Interviewer: The target is bacterial phosphoribosylglycinamide formyltransferase: MSIRTDIKTILAENDMSITNLAKLMTEASGKYYSQSNISQKLMRGTLKFEEAKLIGTLLGYELKYIRTKSYLN

The starting antibody Fv, numbered sequentially along each chain, is: VH: QVQLQQSGPRLVRPSQTLSLTCAISGDSVSSRYVFWSWIRQSPSRGLEWLGRTYVGSPDLNYYAVSVKSRITVNPDTSRNQFTLQLNSVTPEDTALYYCARTSMGSGYGGGFAYWGQGTLVTVSS VL: QSALTQPASVSGSPGQSITISCTGTSSNIGGHYGVSWYQQHPDKAPKVLLYDVSKRASGVSSRFSGSKSGNTASLTISGLQAEDQADYHCSSGDSDGRVVFGGGTKLTVL

This is the structural model for those sequences.
Amino acid sequence: MSIRTDIKTILAENDMSITNLAKLMTEASGKYYSQSNISQKLMRGTLKFEEAKLIGTLLGYELKYIRTKSYLN
Amino acid sequence: QVQLQQSGPRLVRPSQTLSLTCAISGDSVSSRYVFWSWIRQSPSRGLEWLGRTYVGSPDLNYYAVSVKSRITVNPDTSRNQFTLQLNSVTPEDTALYYCARTSMGSGYGGGFAYWGQGTLVTVSS
Amino acid sequence: QSALTQPASVSGSPGQSITISCTGTSSNIGGHYGVSWYQQHPDKAPKVLLYDVSKRASGVSSRFSGSKSGNTASLTISGLQAEDQADYHCSSGDSDGRVVFGGGTKLTVL
């Protein structure tokens, strides 16, 4: 499971282009993003956790750590 | 068709809190990809963006430096509206107040395609 | 004190072209944060003309065009008409996620 696959999946679910995503991320954060920046980060696996959270928030998703198996059970 | 309808007092005394409401029809305050802002206009300062909200994340609520210690902008999903609260007002806060929404794909830099009718607020004793 | 500098007034005759400037810094106009332009007639809310530097809003005449170079954005109105007489405002995003406006320009059509 990769960040690239996960992000591309939620973009497809929302019919969202990387170009428009970059504009939304720039508007929401004040940090500049371009289509090429986002594409390269996805290809290289260099997308920051905070950037993935921002993408999720803009598209209506939430990133969480889910505790798996209890070590006490 | 998206319409923004403002309400709130037109006279506020110094040191009080200015509270304004922007009711939304033809859209939802919970809509993704748009930002809801308050903007004011005065002869001395022209147009001045005050702050914005994005439903689902207070971390995306940004405020102008000049008012950031005194301002809150919040969505109210149950009433399909968003509000401005500006604390500790002075006569320098006298202005024509607008609510506004961006359009998806309008780009960064404002892109305010929808505006309320405006509310002239006077801060005076 | 507006964050973006516009001339206080400009004038032109019907049929002429005029340009209104909007100057900021590398933290706003000079960055990649977009530029918008608004027309405001007396006693009316502003109406968006252009966004993202040069993209026209729906229903806006092709007589309105926008550009930027360095820290200066420009609105050009060609074929001036009497109804173009209004106040014109620019805005930009900034590097802190905020929006800043120019001081406004009164256009007189003579």
């Amino acid at each position: 499971m990769s960040i690239r696959t996960d992000i591309k999946t939620i973009l497809a679910e929302n019919d969202m282009s990387i170009t428009n995503l970059a504009k939304l991320m720039t508007e929401a954060s004040g940090k500049y993003y371009s289509q090429s920046n986002i594409s390269q980060k996805l290809m290289r696996g260099t997308l920051k956790f905070e950037e993935a959270k921002l993408i999720g928030t803009l598209l209506g998703y939430e990133l969480k750590y889910i505790r798996t198996k209890s070590y006490l059970n | 068709q998206v319409q923004l309808q403002q309400s709130g007092p037109r006279l506020v005394r110094p040191s009080q809190t200015l509270s304004l409401t922007c009711a939304i029809s033809g859209d939802s305050v919970s809509s993704r990809y748009v930002f809801w802002s308050w903007i004011r206009q005065s002869p001395s300062r022209g147009l001045e963006w005050l702050g914005r909200t994005y439903v689902g994340s207070p971390d995306l609520n940004y405020y102008a430096v000049s008012v950031k210690s005194r301002i809150t902008v919040n969505p109210d999903t149950s009433r399909n509206q968003f509000t401005l609260q500006l604390n500790s007002v002075t006569p320098e806060d006298t202005a024509l107040y607008y609510c506004a929404r961006t359009s998806m794909g309008s780009g960064y830099g404002g892109g305010f395609a929808y505006w309320g009718q405006g509310t002239l607020v006077t801060v005076s004793s | 004190q507006s964050a973006l500098t516009q001339p206080a007034s400009v004038s032109g005759s019907p049929g002429q072209s005029i340009t209104i400037s909007c100057t900021g810094t590398s933290s706003n106009i000079g960055g990649h944060y977009g530029v918008s332009w608004y027309q405001q007639h007396p006693d009316k809310a502003p109406k968006v003309l252009l966004y993202d530097v040069s993209k026209r809003a729906s229903g806006v005449s092709s007589r309105f065009s926008g550009s930027k170079s360095g820290n200066t954005a420009s609105l050009t109105i060609s074929g001036l008409q009497a109804e173009d007489q209004a106040d014109y405002h620019c805005s930009s995003g900034d590097s802190d996620g905020r929006v800043v406006f120019g001081g406004g320009t009164k256009l007189t059509v003579l």

Where do they meet?

Designer: At a mostly helical target patch, including hydrophobic Leu24, Ala28, Leu54 and Leu58. The structures, and whether each change strengthens or weakens binding, are computed, with no measurement to confirm them.

Interviewer: What about heavy-chain Tyr54 to Trp with light-chain Tyr33 to Phe?

Designer: The first tyrosine rests on target Leu58 and hydrogen-bonds its backbone; the second touches target Thr26 and bonds to Gly30's backbone. Predicted affinity is much higher, making this the current lead. Both bonds go, but the tryptophan spans target Ala28, Leu54, Thr57 and Leu58, while the phenylalanine keeps Thr26. Broader hydrophobic coverage may explain it, though neither replacement is isolated.

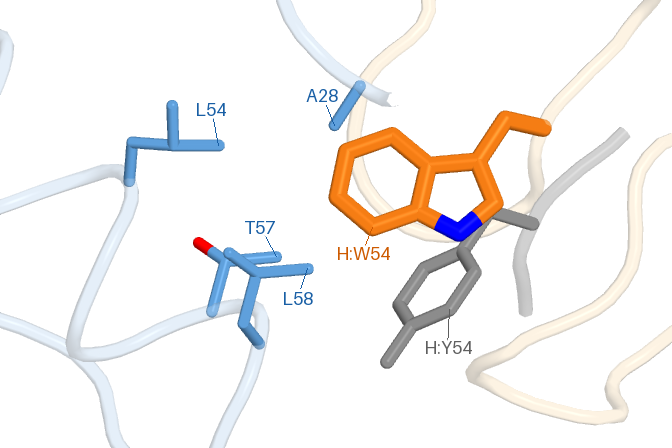
Heavy-chain Tyr54 to Trp, old side chain gray and new orange, with target Ala28, Leu54, Thr57 and Leu58 in blue. The close-ups each come from a single predicted structure, whose polar contacts are dashed; a bond that most other predictions lack is treated as absent in the text.

Interviewer: And heavy-chain Tyr33 to Pro, Ser103 to Arg and Gly105 to Asn?

Designer: The tyrosine touches target Leu24 and now hydrogen-bonds Leu58's backbone, the serine grazes Glu27, and the glycine's backbone bonds to Lys23 and Glu27. The modelled interface deteriorates sharply. No reliable pose emerges, so distorted loops are only a guess.

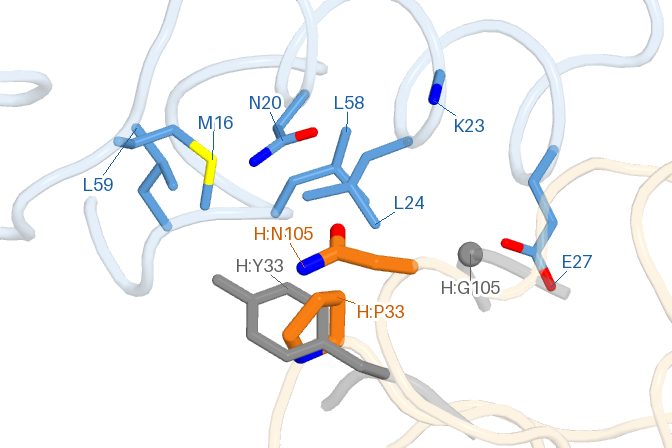
Heavy-chain Tyr33 to Pro and Gly105 to Asn, with target Lys23, Leu24, Glu27 and Leu58.

Interviewer: Heavy-chain Met104 to Asn and Ser106 to Arg?

Designer: The methionine lies against target Leu24 and Leu58; the serine brushes Glu27. Predicted affinity is much lower. The arginine bonds to target Asn14's backbone, but the asparagine holds no steady contact, probably being too short and polar for those leucines.

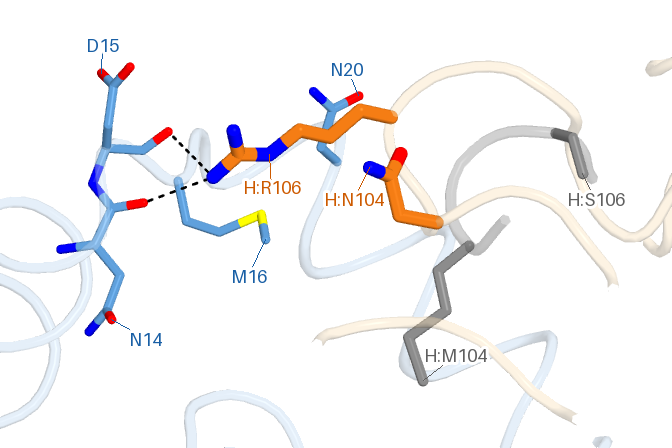
Heavy-chain Met104 to Asn and Ser106 to Arg, with target Asn14 and Met16, the old binder overlaid on the new pose.

Interviewer: Heavy-chain Tyr33 to Phe and Trp54 to Phe, plus light-chain Asp52 to Trp?

Designer: Both original rings meet target Leu58, and the aspartate forms a salt bridge with Lys23. This set is predicted to be harmful. Heavy-chain Phe33 touches more residues but loses its hydrogen bond, heavy-chain Phe54 releases target Ala28 and Leu54, and the new tryptophan leans on Lys23. The added packing apparently cannot repay those losses.

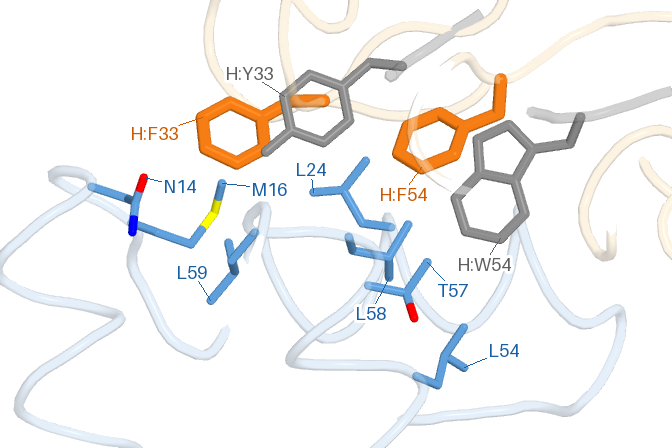
Heavy-chain Tyr33 to Phe and Trp54 to Phe, with target Leu24, Leu54 and Leu58.

Interviewer: Heavy-chain Tyr108 to Leu, with light-chain Asp96 to Leu and Gly97 to Phe?

Designer: The tyrosine contacts target Glu27 and Gly30; the other two skim Gly30. Predicted affinity is far lower. The mutant cannot be placed reliably, so contacts offer no explanation.

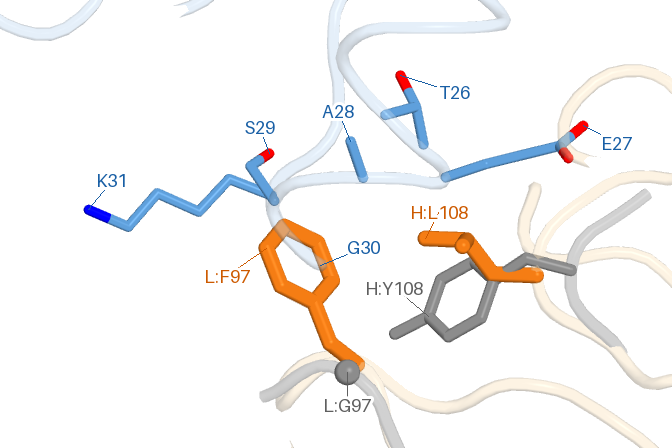
Heavy-chain Tyr108 to Leu and light-chain Gly97 to Phe, overlaid on the earlier pose, with target Glu27 and Gly30.

Interviewer: How about heavy-chain Phe35 to Pro and Gly105 to Ala?

Designer: The ring covers target Glu27 and Ala28, and the glycine's backbone bonds to Lys23 and Glu27. The pair is predicted to be very harmful, leaving no dependable pose. Both replacements restrict the backbone, which might disturb the loops.

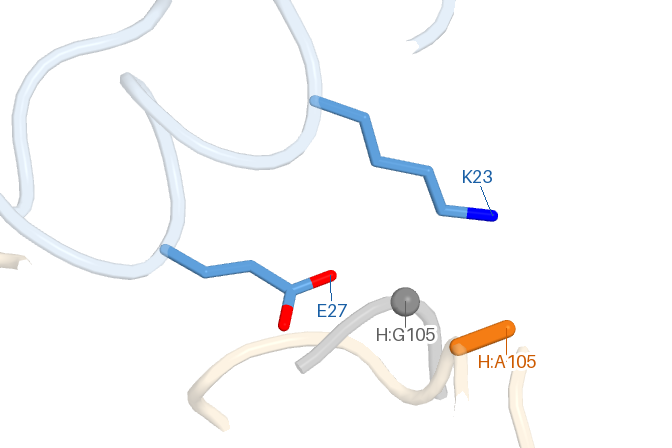
Heavy-chain Gly105 to Ala, overlaid on the earlier pose, with target Lys23 and Glu27.

Interviewer: Heavy-chain Ser103 to Tyr with light-chain Gly97 to Tyr?

Designer: The originals just reach target Glu27 and Gly30, respectively. The modelled interface deteriorates greatly. Heavy-chain Tyr103 finds no stable partner, while light-chain Tyr97 meets target Ser29, Gly30 and Lys31. Heavy-chain Trp54 loses target Ala28 and Leu54, suggesting that the added bulk shifts the antibody.

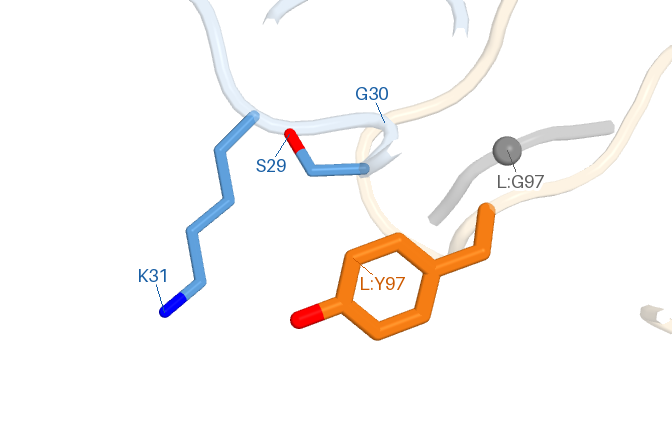
Light-chain Gly97 to Tyr, with target Ser29, Gly30 and Lys31.

Interviewer: Heavy-chain Phe35 to Val and Trp54 to Tyr, plus light-chain Phe33 to Tyr?

Designer: In order, these rings cover target Glu27 and Ala28, the patch around Leu54, and Thr26. Predicted affinity is much lower. Light-chain Tyr33 retains target Thr26, but the valine disengages and heavy-chain Tyr54 only grazes target Thr57 and Leu58. Thinner packing is the likely cause.

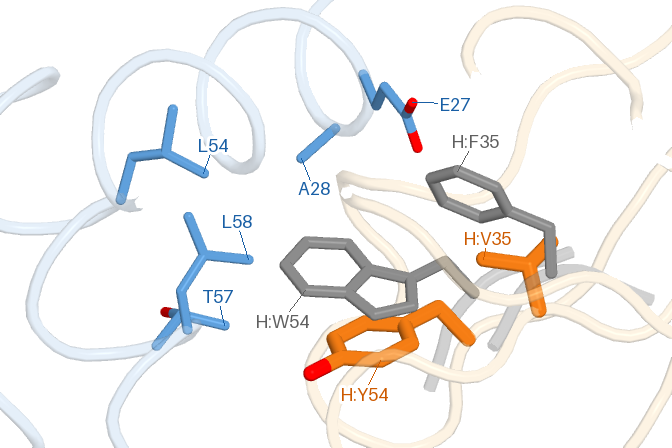
Heavy-chain Trp54 to Tyr and Phe35 to Val, with target Glu27, Ala28, Leu54 and Leu58.

Interviewer: Heavy-chain Ser103 to Asn with light-chain Phe33 to Thr?

Designer: The serine brushes target Glu27, and the ring sits on Thr26. These replacements are predicted to be strongly harmful. Neither new residue makes lasting contact, and heavy-chain Tyr33 lets go of target Leu58. Losing the ring may unsettle the wider interface.

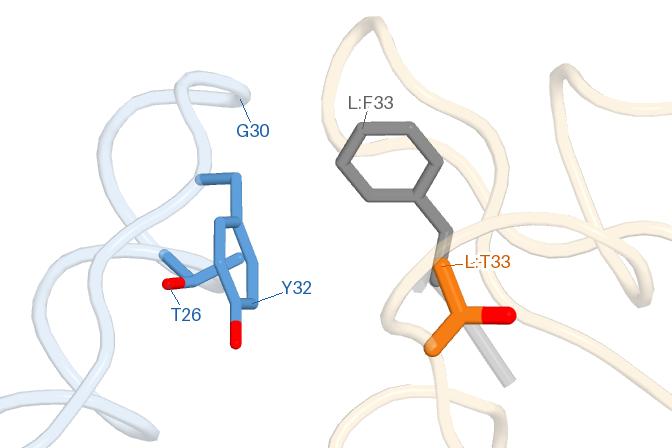
Light-chain Phe33 to Thr, with target Thr26, Gly30 and Tyr32.

Interviewer: Heavy-chain Phe35 to Leu and Ser106 to Leu?

Designer: The ring contacts target Glu27 and Ala28; the serine skims Glu27. The modelled interface improves, and this mutant becomes the current lead. Both leucines merely graze Glu27, which explains little. The benefit may be indirect: heavy-chain Met104 trades target Leu58 for Glu27, and light-chain Asp96 gains a backbone hydrogen bond with target Gly30.

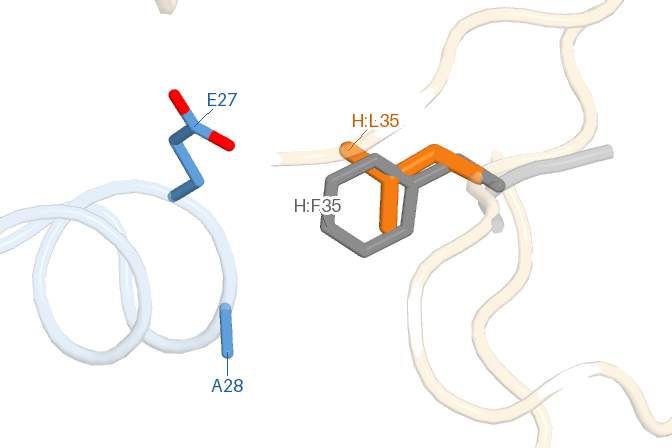
Heavy-chain Phe35 to Leu, with target Glu27 and Ala28.

Interviewer: Heavy-chain Gly56 to Tyr, Leu60 to His and Tyr108 to Glu?

Designer: The glycine just reaches target Thr57, the leucine touches Ser29, and the tyrosine meets Glu27 and Gly30. Predicted affinity is higher, so all three join the current lead. The new tyrosine rests on Thr57 and the histidine on Ala28 and Ser29, while the glutamate has no steady partner. Heavy-chain Leu106 now reaches target Asn20 and Leu24. Wider packing plausibly outweighs the losses.

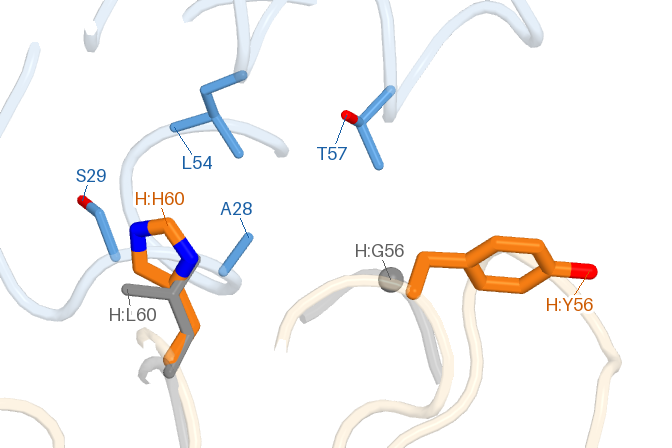
Heavy-chain Leu60 to His and Gly56 to Tyr, with target Ala28, Ser29 and Thr57.

Interviewer: Heavy-chain Tyr33 to Ile with light-chain Gly97 to Ile?

Designer: The tyrosine holds target Leu24 and Leu58; the glycine brushes Gly30. The modelled interface deteriorates badly. The heavy-chain isoleucine scarcely reaches Leu58, and the other makes no stable contact. Losing the tyrosine's reach and hydrogen bond probably contributes.

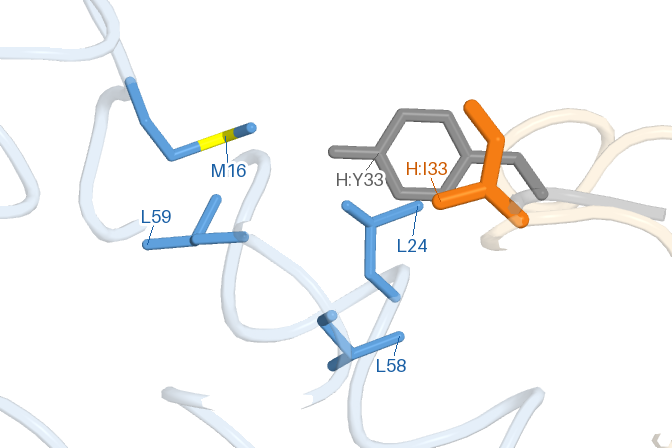
Heavy-chain Tyr33 to Ile, with target Leu24 and Leu58.

Interviewer: And heavy-chain Leu106 to Phe with light-chain Gly97 to Arg?

Designer: The leucine lies on target Asn20 and Leu24, with the glycine grazing Gly30. Predicted affinity is far lower. The ring meets target Thr19, Asn20 and Lys23 but misses Leu24, perhaps fitting poorly there, and the arginine finds no lasting partner.

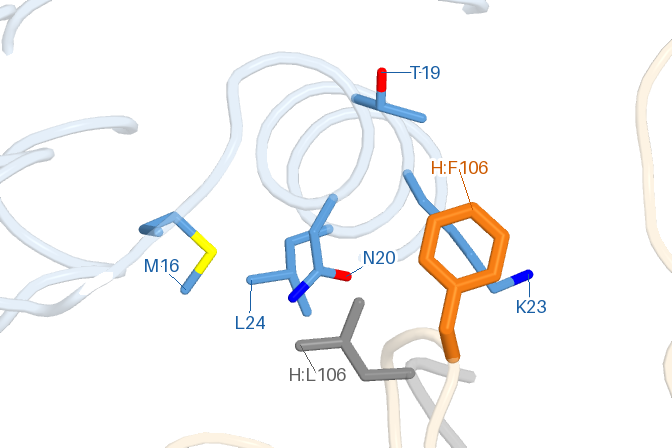
Heavy-chain Leu106 to Phe, with target Thr19, Asn20, Lys23 and Leu24.

Interviewer: Heavy-chain Leu106 to Val with light-chain His32 to Asp?

Designer: The leucine spans target Asn20 and Leu24; the histidine leans on target Tyr32. This pair is predicted to be very harmful. Valine keeps only Leu24, aspartate detaches, and heavy-chain Arg52 loses its bond to target Ala28. Both new side chains may be too short.

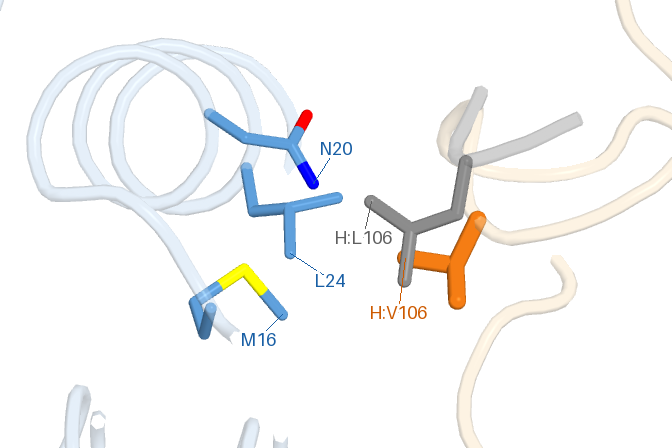
Heavy-chain Leu106 to Val, with target Asn20 and Leu24, the old binder overlaid on the new pose.

Interviewer: Heavy-chain His60 to Lys and Met104 to Leu?

Designer: The histidine touches target Ala28 and Ser29; the methionine covers Leu24, Glu27 and Ala28. The modelled interface deteriorates steeply. Lysine makes no steady contact and leucine loses Leu24, suggesting that a flat ring and a long, unbranched side chain fit better.

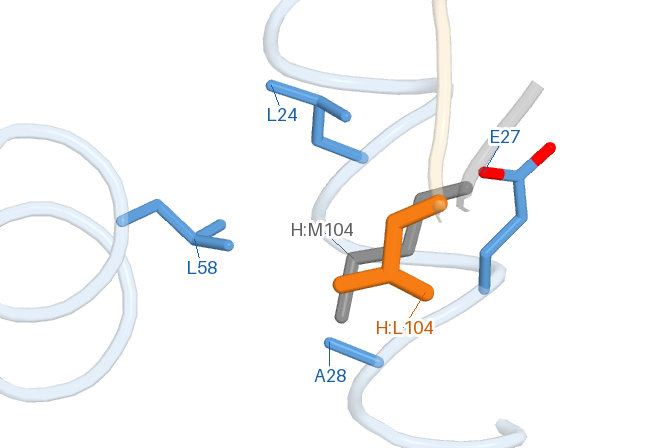
Heavy-chain Met104 to Leu, with target Leu24, Glu27 and Ala28.

Interviewer: Which design is best overall?

Designer: The one carrying heavy-chain Leu35, Trp54, Tyr56, His60, Leu106 and Glu108, plus light-chain Phe33. Its interface is confidently modelled, and predicted affinity is much higher than at the start: VH: QVQLQQSGPRLVRPSQTLSLTCAISGDSVSSRYVLWSWIRQSPSRGLEWLGRTWVYSPDHNYYAVSVKSRITVNPDTSRNQFTLQLNSVTPEDTALYYCARTSMGLGEGGGFAYWGQGTLVTVSS VL: QSALTQPASVSGSPGQSITISCTGTSSNIGGHFGVSWYQQHPDKAPKVLLYDVSKRASGVSSRFSGSKSGNTASLTISGLQAEDQADYHCSSGDSDGRVVFGGGTKLTVL

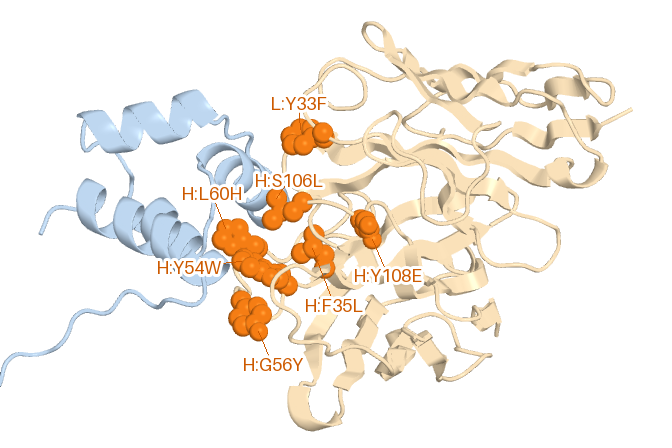
The final complex, target pale blue and binder pale orange, with replaced side chains as orange spheres.

Interviewer: What does this target want from a binder?

Designer: The predictions favor hydrophobic coverage of its helices, edged with hydrogen bonds to its backbone. That means a large aromatic, heavy-chain Trp54, over target Leu54 and Leu58, and aliphatic heavy-chain Met104 and Leu106 on target Leu24. Heavy-chain Arg32, Tyr33, Arg52 and Tyr62 supply the hydrogen bonds. Rings complete the rim: heavy-chain Tyr56 and His60, and light-chain His32 and Phe33.

They disfavor shrinking those central side chains, putting proline in the first heavy-chain loop, and enlarging heavy-chain Ser103, heavy-chain Gly105 or light-chain Gly97. Because every mutant combines replacements, each preference remains an inference.